# Reading the Interface on Archaeal Ribosomal Protein uL18

## The target and its site

The target is large ribosomal subunit protein uL18 from Archaea, a protein that binds 5S ribosomal RNA. The sequence used here may be one domain of it.

Target sequence: MARVFVPYKRKQKGRTDYKKRLKLVLSKKPRIVIRKSLKSMNVQLVQYTEKGDKVLLCASSHDIEKMGWKYRSNSIPACYLIGILFGKKMKQAKQEDGVVDIWFYPSTKGSRLYGTIKGIIDAGIEVNAKDVMFPRQERLEGKHIAAIAKKNPNNFSRYNKENLKADDLPKQVEALKKKILENG

The binder is a minibinder of 91 residues, built mostly from helices.

Starting binder sequence: HPEPVSFKSEEEAKRAAKEIAPKMLPAVIKLLEGNEPLTEEEKRILKRGFRIADFIMYISGKNADYLLIHLIKNKGGNKKAQELFEKHENQ

Predicted complex (target, then binder):
Amino acid sequence: MARVFVPYKRKQKGRTDYKKRLKLVLSKKPRIVIRKSLKSMNVQLVQYTEKGDKVLLCASSHDIEKMGWKYRSNSIPACYLIGILFGKKMKQAKQEDGVVDIWFYPSTKGSRLYGTIKGIIDAGIEVNAKDVMFPRQERLEGKHIAAIAKKNPNNFSRYNKENLKADDLPKQVEALKKKILENG
Amino acid sequence: HPEPVSFKSEEEAKRAAKEIAPKMLPAVIKLLEGNEPLTEEEKRILKRGFRIADFIMYISGKNADYLLIHLIKNKGGNKKAQELFEKHENQ
């Protein structure tokens, strides 16, 4: 069987602060684990133990699709909404803060990862993340995608097939955000 | 410079974690006490141990830091280490 290598990028240097890493493990605080794929985003609150890990809560692209989200489920606005849903679930479970575990993904400014984290924060959860890392508000709200769609309508053919208007995206983000925050 | 960690399987990596965990204990004690700098050997051992945990997490999806610390704690007979771990737990 061939050997396997861990991809390691410079942006993950926080994993080399071994004192902080050790203290975090000993504290036994649950971790916010964000897992992304090409088409989806999944967020879990995980309690790690010596005998295994326990998933306490989750939210995913599937959850917002069940709530009527029909746009791309891995876009920045979608990840933001998933983060809001997850944070709302944390509040309902009386989890007021969390430690984000980004696994081995690059810590990239304005990424889907940080869009998800921003959503968690906007739902009222305390997370140690720098403001500079978050996508701009217009991206979170879907306004940037709507503007690009006006300039390049052929790049959004999926929206036409589903009778979706890119111009409606910011309205749909706000509507679902309101629904999540009010109904949870 | 960082050295890549590579194994043929999760089981090989877990065996490596079991071998290195007792060797990590002096470095772990120093990190928790904060009284002494690590020697170069202690730094190297600590780095390798956590890199093995990174490998296990990458392939299994589970945070292996808890496994690694569990292995270190099970060194038995080290009262100072147990007291330090208890001091920092649940903070």
């Amino acid at each position: 069987m061939a050997r396997v290598f861990v991809p390691y990028k410079r942006k993950q240097k926080g994993r080399t602060d071994y004192k902080k890493r050790l203290k975090l493990v000993l504290s036994k605080k649950p971790r916010i684990v964000i897992r992304k794929s090409l088409k989806s985003m999944n967020v879990q609150l995980v309690q790690y133990t010596e005998k295994g890990d326990k998933v306490l809560l989750c939210a995913s692209s599937h959850d917002i699709e069940k709530m009527g989200w029909k746009y791309r489920s891995n876009s920045i606005p979608a990840c933001y909404l998933i983060g809001i849903l997850f944070g709302k679930k944390m509040k309902q479970a009386k989890q007021e803060d969390g430690v984000v575990d980004i696994w081995f993904y690059p810590s990239t400014k304005g990424s889907r990862l940080y869009g998800t984290i921003k959503g968690i924060i906007d739902a009222g959860i305390e997370v140690n993340a720098k403001d500079v890392m978050f996508p701009r508000q217009e991206r979170l709200e879907g306004k940037h995608i709507a503007a690009i769609a006006k300039k390049n309508p052929n790049n959004f053919s999926r929206y036409n097939k589903e009778n979706l208007k890119a111009d409606d995206l910011p309205k749909q983000v706000e509507a679902l955000k309101k629904k999540i925050l009010e109904n949870g | 410079h960082p050295e890549p960690v590579s194994f043929k399987s999760e089981e090989e990596a877990k065996r490596a974690a079991k071998e290195i965990a007792p060797k990590m204990l002096p470095a772990v004690i120093k990190l928790l006490e904060g009284n002494e700098p690590l020697t170069e050997e202690e730094k190297r051992i600590l780095k390798r141990g956590f890199r093995i945990a990174d490998f296990i997490m990458y392939i299994s999806g589970k945070n292996a830091d808890y496994l690694l610390i569990h292995l270190i704690k099970n060194k038995g007979g080290n009262k100072k280490a147990q007291e330090l771990f208890e001091k920092h737990e649940n903070q």

The site centers on a target helix. It offers positive charge (R15, K19, R21, K23) beside greasy side chains (L22, V25, L26), with Y18 among them. Around it lie the N-terminal loop from M1 to Y8, strand residues such as R35, Y48 and D101, and a loop carrying W103 and F104.

In the starting design, binder helices 1 and 2 cover much of the target helix, D54 and D65 form salt bridges there, and M57 and Y58 reach F104. Every structure and outcome below is computed, not measured, and any of them may be mistaken.

Each trial makes one or two replacements in the working design, the best found so far. Try to predict each outcome before reading the result.

## The target helix: leucines and arginines

Trial 1: What happens with L32G? Binder L32, in helix 1, lies against target L22 and L26.

Result: The replacement is strongly disfavored by the calculation, and the working design stays as it is. The model finds no trustworthy placement for G32. Glycine has no side chain to cover the two target leucines, which is a likely reason.

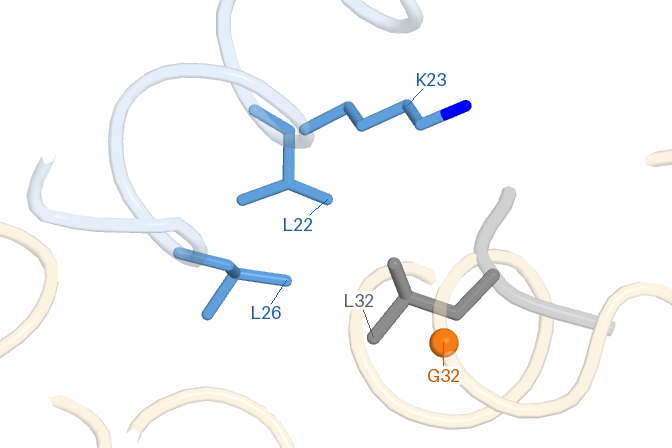
L32G in close-up, with the old side chain gray, the new one orange, and target residues L22, K23 and L26 blue. Dashes in these pictures mark polar contacts in a single prediction; some don't hold up in repeat predictions, and the text doesn't count them.

Trial 2: How does the design respond to L46M together with D54H? Both residues are in helix 2. L46 rests on target Y18, while D54 forms salt bridges with target R15 and R21.

Result: The calculation strongly disfavors the pair, so neither is kept. Neither new residue has a reliably modelled position. Losing the negative charge opposite two arginines probably hurts, but the trial cannot separate D54H from L46M.

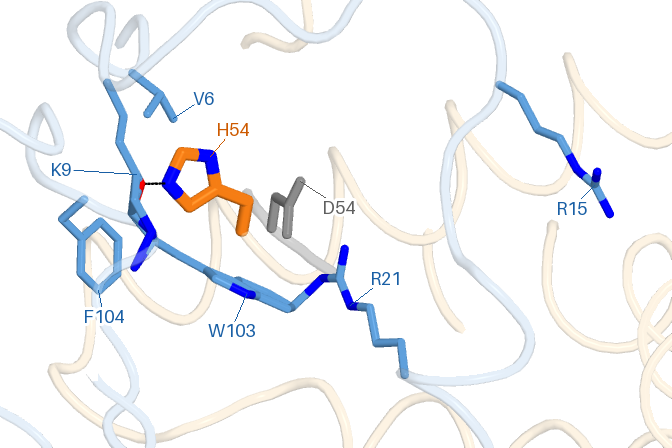
D54H in close-up, with target residues including R15, R21, W103 and F104.

## The loop with W103 and F104

Trial 3: What do Y58G and Q91H do together? Y58, in helix 2, contacts target V6, P7 and F104. Q91, the binder's last residue, only grazes target S27.

Result: The pair is disfavored by the calculation, plainly though not drastically, and is dropped. G58 just brushes target W103 and F104, H91 makes no lasting contact, and N63 loses its hydrogen bond to target D101. The missing aromatic ring at 58 may explain much of this, although the replacements were made together.

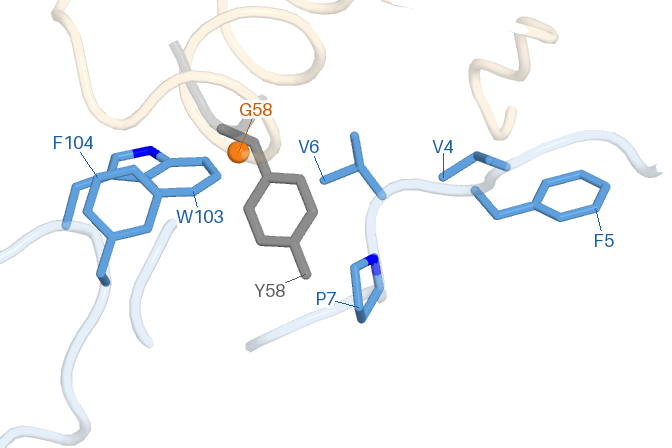
Y58G in close-up, with target residues V4, F5, V6, P7, W103 and F104.

Trial 4: Can the interface take L31F and M57E? L31, in helix 1, touches target Y18, K19 and L22. M57, in helix 2, sits against target W103 and F104.

Result: Strongly disfavored by the calculation, the pair is not carried forward. The predicted complex is too uncertain to give either new side chain definite contacts. A charged glutamate seems a poor match for two aromatic residues, but L31F could share the blame.

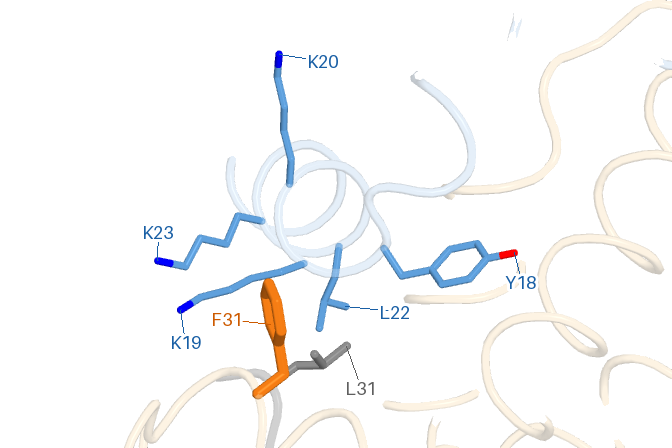
L31F in close-up, the variant laid onto the earlier design's pose, with target residues Y18, K19, K20, L22 and K23.

Trial 5: What does M57Y change? The starting point is the same M57, resting on target W103 and F104.

Result: This replacement is favored by the calculation, by a plain margin, and Y57 enters the working design. It keeps both aromatic contacts, adds contact and a hydrogen bond with target D101, and makes a backbone hydrogen bond to W103. Y58 now also meets W103, while K73 loses its salt bridge with target E50. Tyrosine probably suits this spot because it is both aromatic and able to hydrogen-bond.

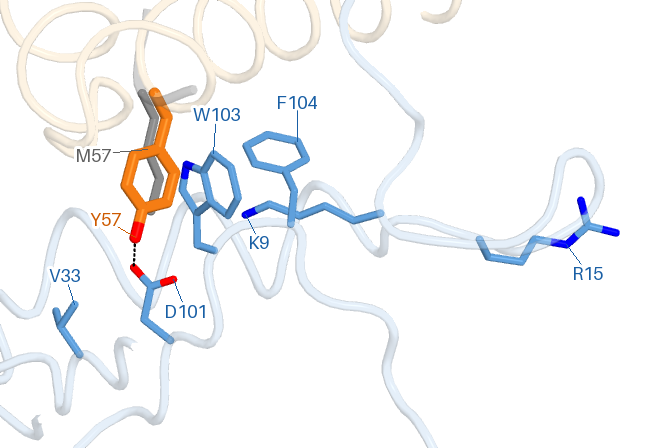
M57Y in close-up, with target residues K9, R15, V33, D101, W103 and F104.

## The greasy end of the helix and the N-terminal loop

Trial 6: What follows from P2W and I69L? P2, in the binder's N-terminal loop, skims target Y8 and Q12. I69, in helix 3, lies on target L22 and V25.

Result: The calculation favors the pair, again plainly, and both replacements are carried forward. L69 now covers target V25 and L26, while W2 has no steady partner. Y57 gains a hydrogen bond to target R35, and L31 loses its contact with L22. These contacts do not clearly explain the gain, nor show which replacement earns it.

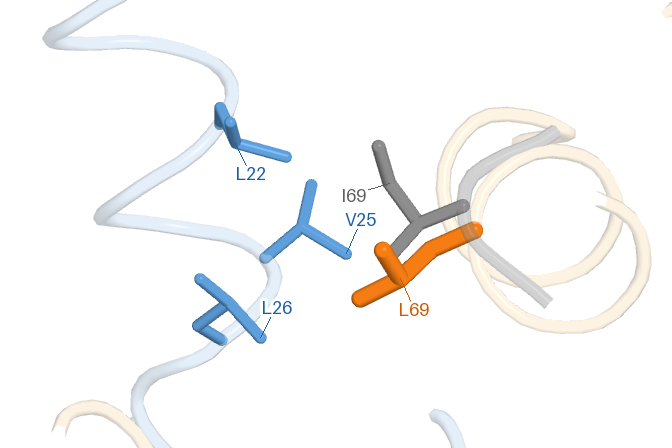
I69L in close-up, with target residues L22, V25 and L26.

Trial 7: How do R51K and Y58N fare? Both are in helix 2. R51 sits against target Y8, and Y58 now touches target V6, P7, W103 and F104.

Result: They are strongly disfavored by the calculation, and the working design keeps R51 and Y58. No dependable pose emerges for either new residue. Asparagine is small and polar, a likely handicap among these mostly greasy neighbors, though R51K may contribute.

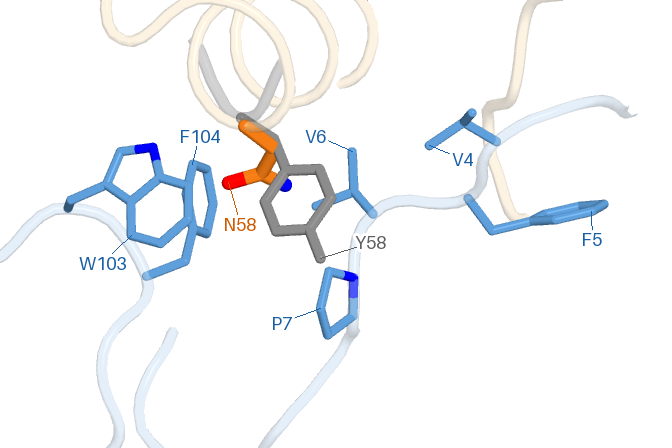
Y58N in close-up, the variant laid onto the earlier design's pose, with target residues V4, F5, V6, P7, W103 and F104.

## The middle of the target helix

Trial 8: Could an aromatic residue serve at 54, as in D54Y? D54 forms salt bridges with target R15 and R21 and also touches F104.

Result: The calculation strongly disfavors it, and D54 remains. Y54 contacts target V6 and F104, but both salt bridges are gone, as is Y57's hydrogen bond to D101. Some contacts appear elsewhere, including L31 and F50 with target L22. The likeliest cost is the lost negative charge facing two arginines.

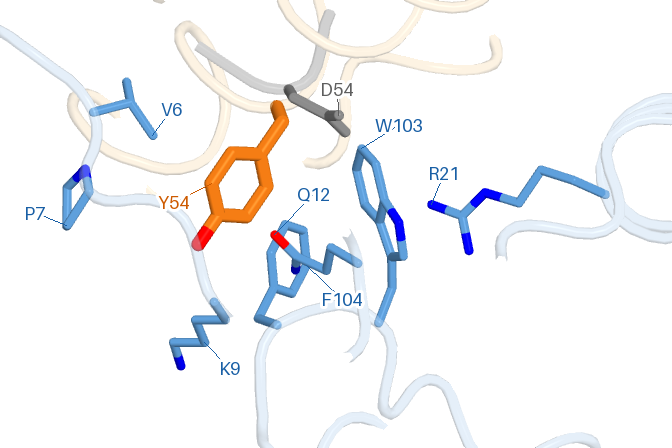
D54Y in close-up, with target residues V6, P7, K9, Q12, R21, W103 and F104.

Trial 9: What does L31R do? In the working design, L31 of helix 1 lies against target Y18 and K19.

Result: Strongly disfavored by the calculation, R31 is rejected. It reaches target L22, K23 and L26, but L32 loses L22 and D54 loses its salt bridge with R15. R31 also brings its positive charge close to that of K23, which probably works against binding in the prediction.

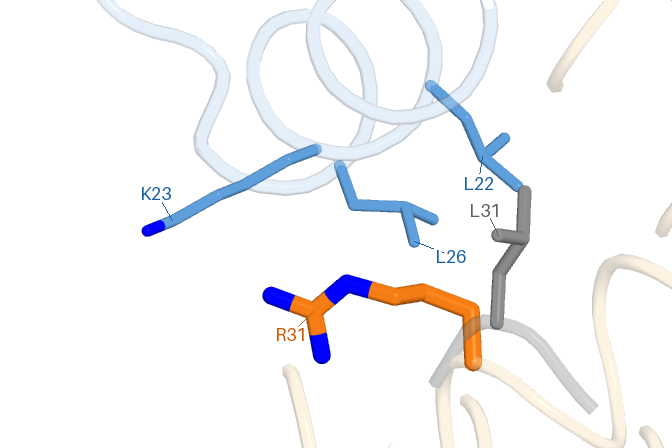
L31R in close-up, the old binder laid onto the new pose, with target residues L22, K23 and L26.

Trial 10: What if F50 becomes glutamine, F50Q? This helix 2 residue rests on target Y18 and R21.

Result: The replacement is strongly disfavored by the calculation, leaving F50 in place. The model cannot place Q50 with confidence. Glutamine is polar and lacks the ring that phenylalanine lays against Y18 and R21, a plausible cause.

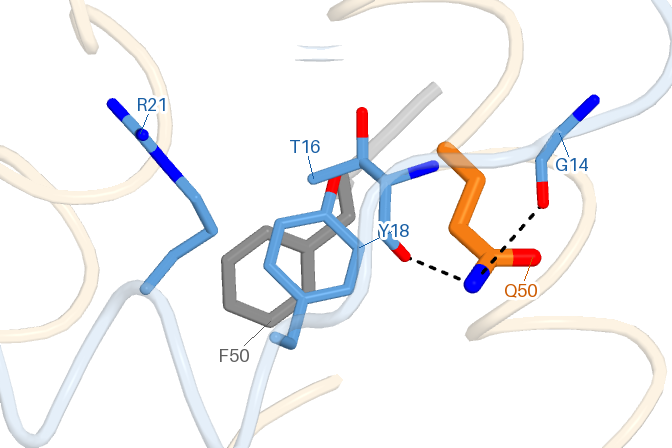
F50Q in close-up, with target residues G14, T16, Y18 and R21.

## The N-terminal loop and its neighbors

Trial 11: What does E12V do? E12, in helix 1, forms a salt bridge with target R3.

Result: The calculation is close to neutral, neither favoring nor disfavoring the replacement to any real degree, and E12 is retained. V12 has no steady contact, and F7 loses its backbone pairing with target V4. That salt bridge seems to add little to the predicted binding.

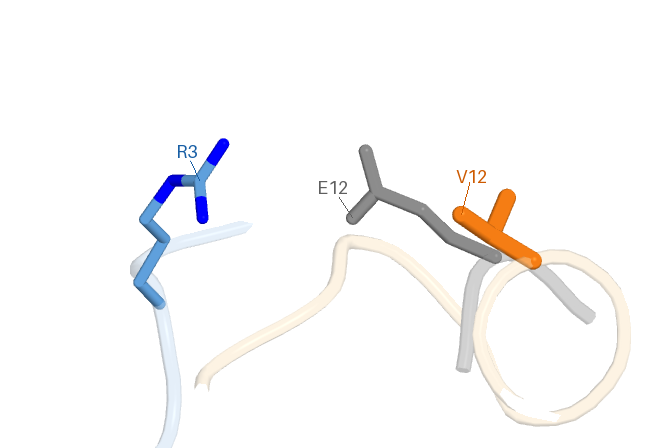
E12V in close-up, with target residue R3.

Trial 12: What does Y58R do on its own? Y58 touches target V6, P7, W103 and F104.

Result: It is strongly disfavored by the calculation, and Y58 stays. R58 keeps only F104. N63 regains a hydrogen bond to D101, but D54 loses its salt bridge with R15 and Y57 its hydrogen bond to R35. A charged side chain is probably a weak substitute for an aromatic one beside V6, P7 and W103.

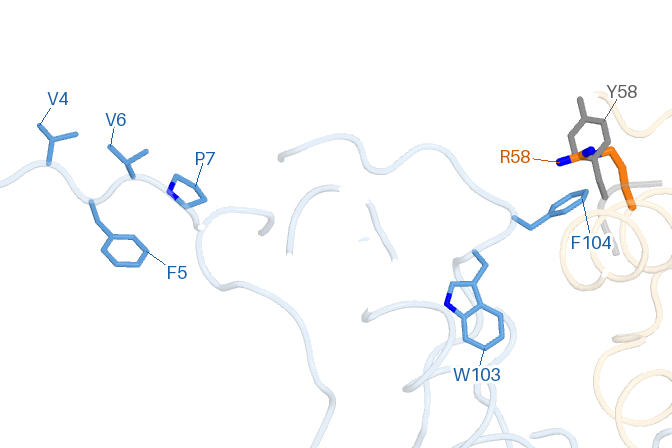
Y58R in close-up, with target residues V4, F5, V6, P7, W103 and F104.

## Around R21 and the strands

Trial 13: How does D65Y compare? D65, in helix 3, forms a salt bridge with target R21 and touches V25.

Result: The calculation strongly disfavors the replacement, so D65 is kept. Y65 still contacts R21 and V25 and even hydrogen-bonds to R21. However, L46 and K47 lose Y18, and Y57 loses its hydrogen bond to R35. The likely problem is that tyrosine lacks the negative charge that pairs with R21.

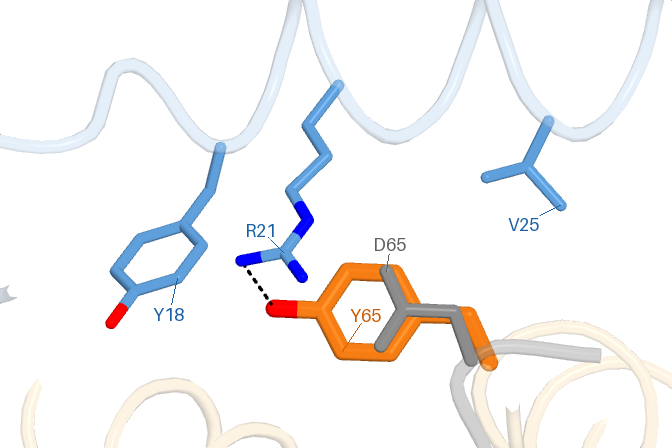
D65Y in close-up, with target residues Y18, R21 and V25.

Trial 14: What do A53R and Y66H do together? A53, in helix 2, barely meets target R21. Y66, in helix 3, contacts target V25, R31 and Y48 and hydrogen-bonds to R31.

Result: Strongly disfavored by the calculation, both are discarded. Neither new residue gets a believable position. An added positive charge near R21 may be unwelcome, but Y66H could matter as much.

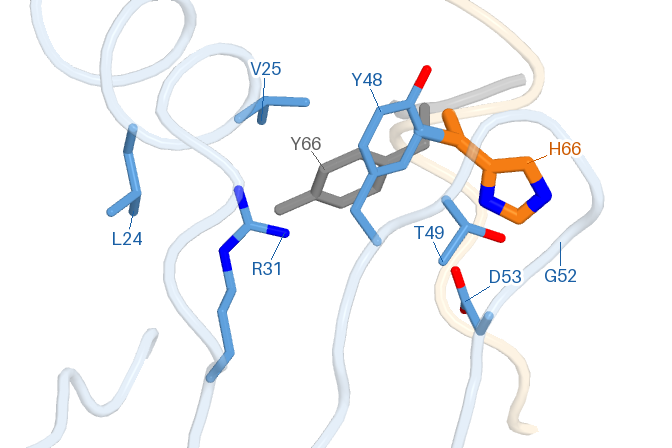
Y66H in close-up, with target residues including V25, R31, Y48 and D53.

## Y18 and the D101 corner

Trial 15: What do E12F and L46Y do? E12 pairs with target R3, and L46 rests on target Y18.

Result: The pair is disfavored by the calculation, by a plain margin, and is not adopted. Y46 stays on Y18 and hydrogen-bonds to its backbone, yet F12 finds no steady partner. F7 loses its backbone pairing with V4, and H70 loses E50. The contacts do not settle which replacement is responsible.

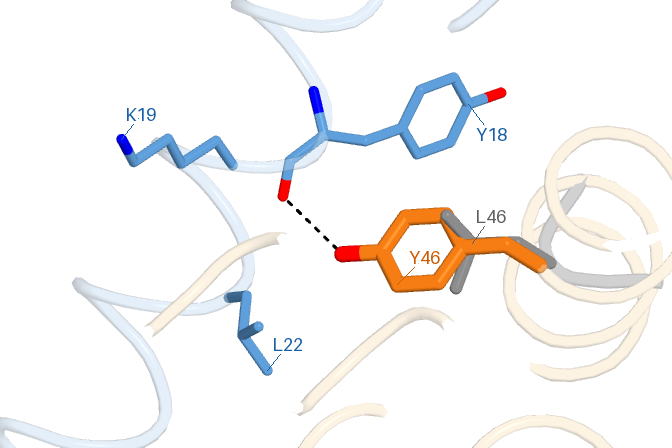
L46Y in close-up, with target residues Y18, K19 and L22.

Trial 16: What do Y57F and L69F do? Y57 contacts target D101, W103 and F104, with hydrogen bonds to R35, D101 and the backbone of W103. L69 covers target V25 and L26.

Result: They are strongly disfavored by the calculation, and the working design stands. F57 keeps its neighbors and the W103 backbone bond but loses the hydrogen bonds to R35 and D101. F69 even adds L22. The lost hydrogen bonds are a reasonable suspect, though L69F cannot be cleared.

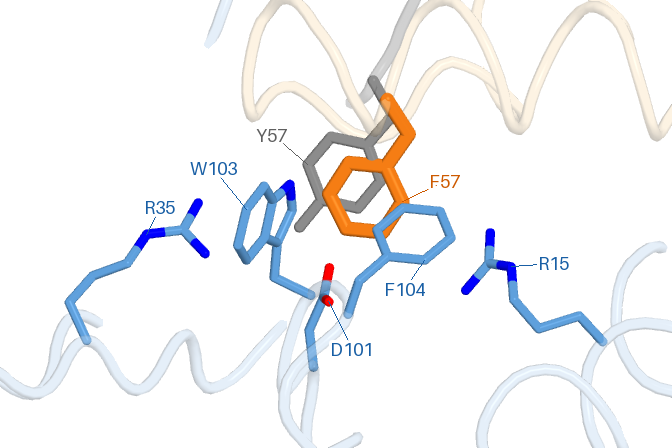
Y57F in close-up, with target residues R15, R35, D101, W103 and F104.

## The final complex

The overall best is the design carrying P2W, M57Y and I69L. The calculation strongly favors it over the starting design, and its interface is modelled with confidence.

Final binder sequence: HWEPVSFKSEEEAKRAAKEIAPKMLPAVIKLLEGNEPLTEEEKRILKRGFRIADFIYYISGKNADYLLLHLIKNKGGNKKAQELFEKHENQ

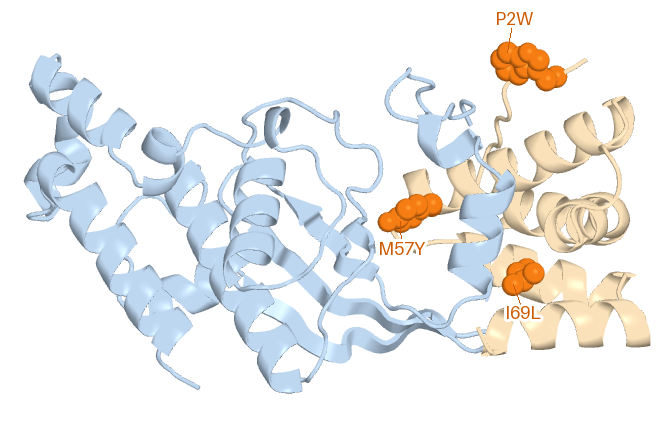
The whole final complex, with the target pale blue, the binder pale orange, and side chains that differ from the start shown as orange spheres.

## What this target wants from a binder

The predictions favor negative charge facing the target's arginines. Aspartate at 54 and at 65 is the clearest case, since tyrosine alone at either position is strongly disfavored even where it keeps contacts.

They also favor greasy or aromatic cover over the target helix. L32 should not shrink to glycine, and F50 should not become glutamine. L31 does better than arginine, which sits near K23.

By the loops, position 58 appears to need its tyrosine: arginine alone fails there in the calculation, and glycine and asparagine fail in pairs. Position 57 gains from tyrosine, which joins aromatic contact to hydrogen bonding. The phenylalanine result agrees, but it came with another replacement.

Other lessons are looser. Leucine at 69 arrives with W2, so its own share is unknown. The effects of changing L46, R51, A53 or Y66 are likewise never isolated. Position 12 tolerates valine, so its salt bridge looks dispensable.

For a new design, the predictions advise against adding positive charge beside the target's basic helix, removing aspartates that face its arginines, or putting small or charged side chains where tyrosine meets V6, P7, W103 and F104.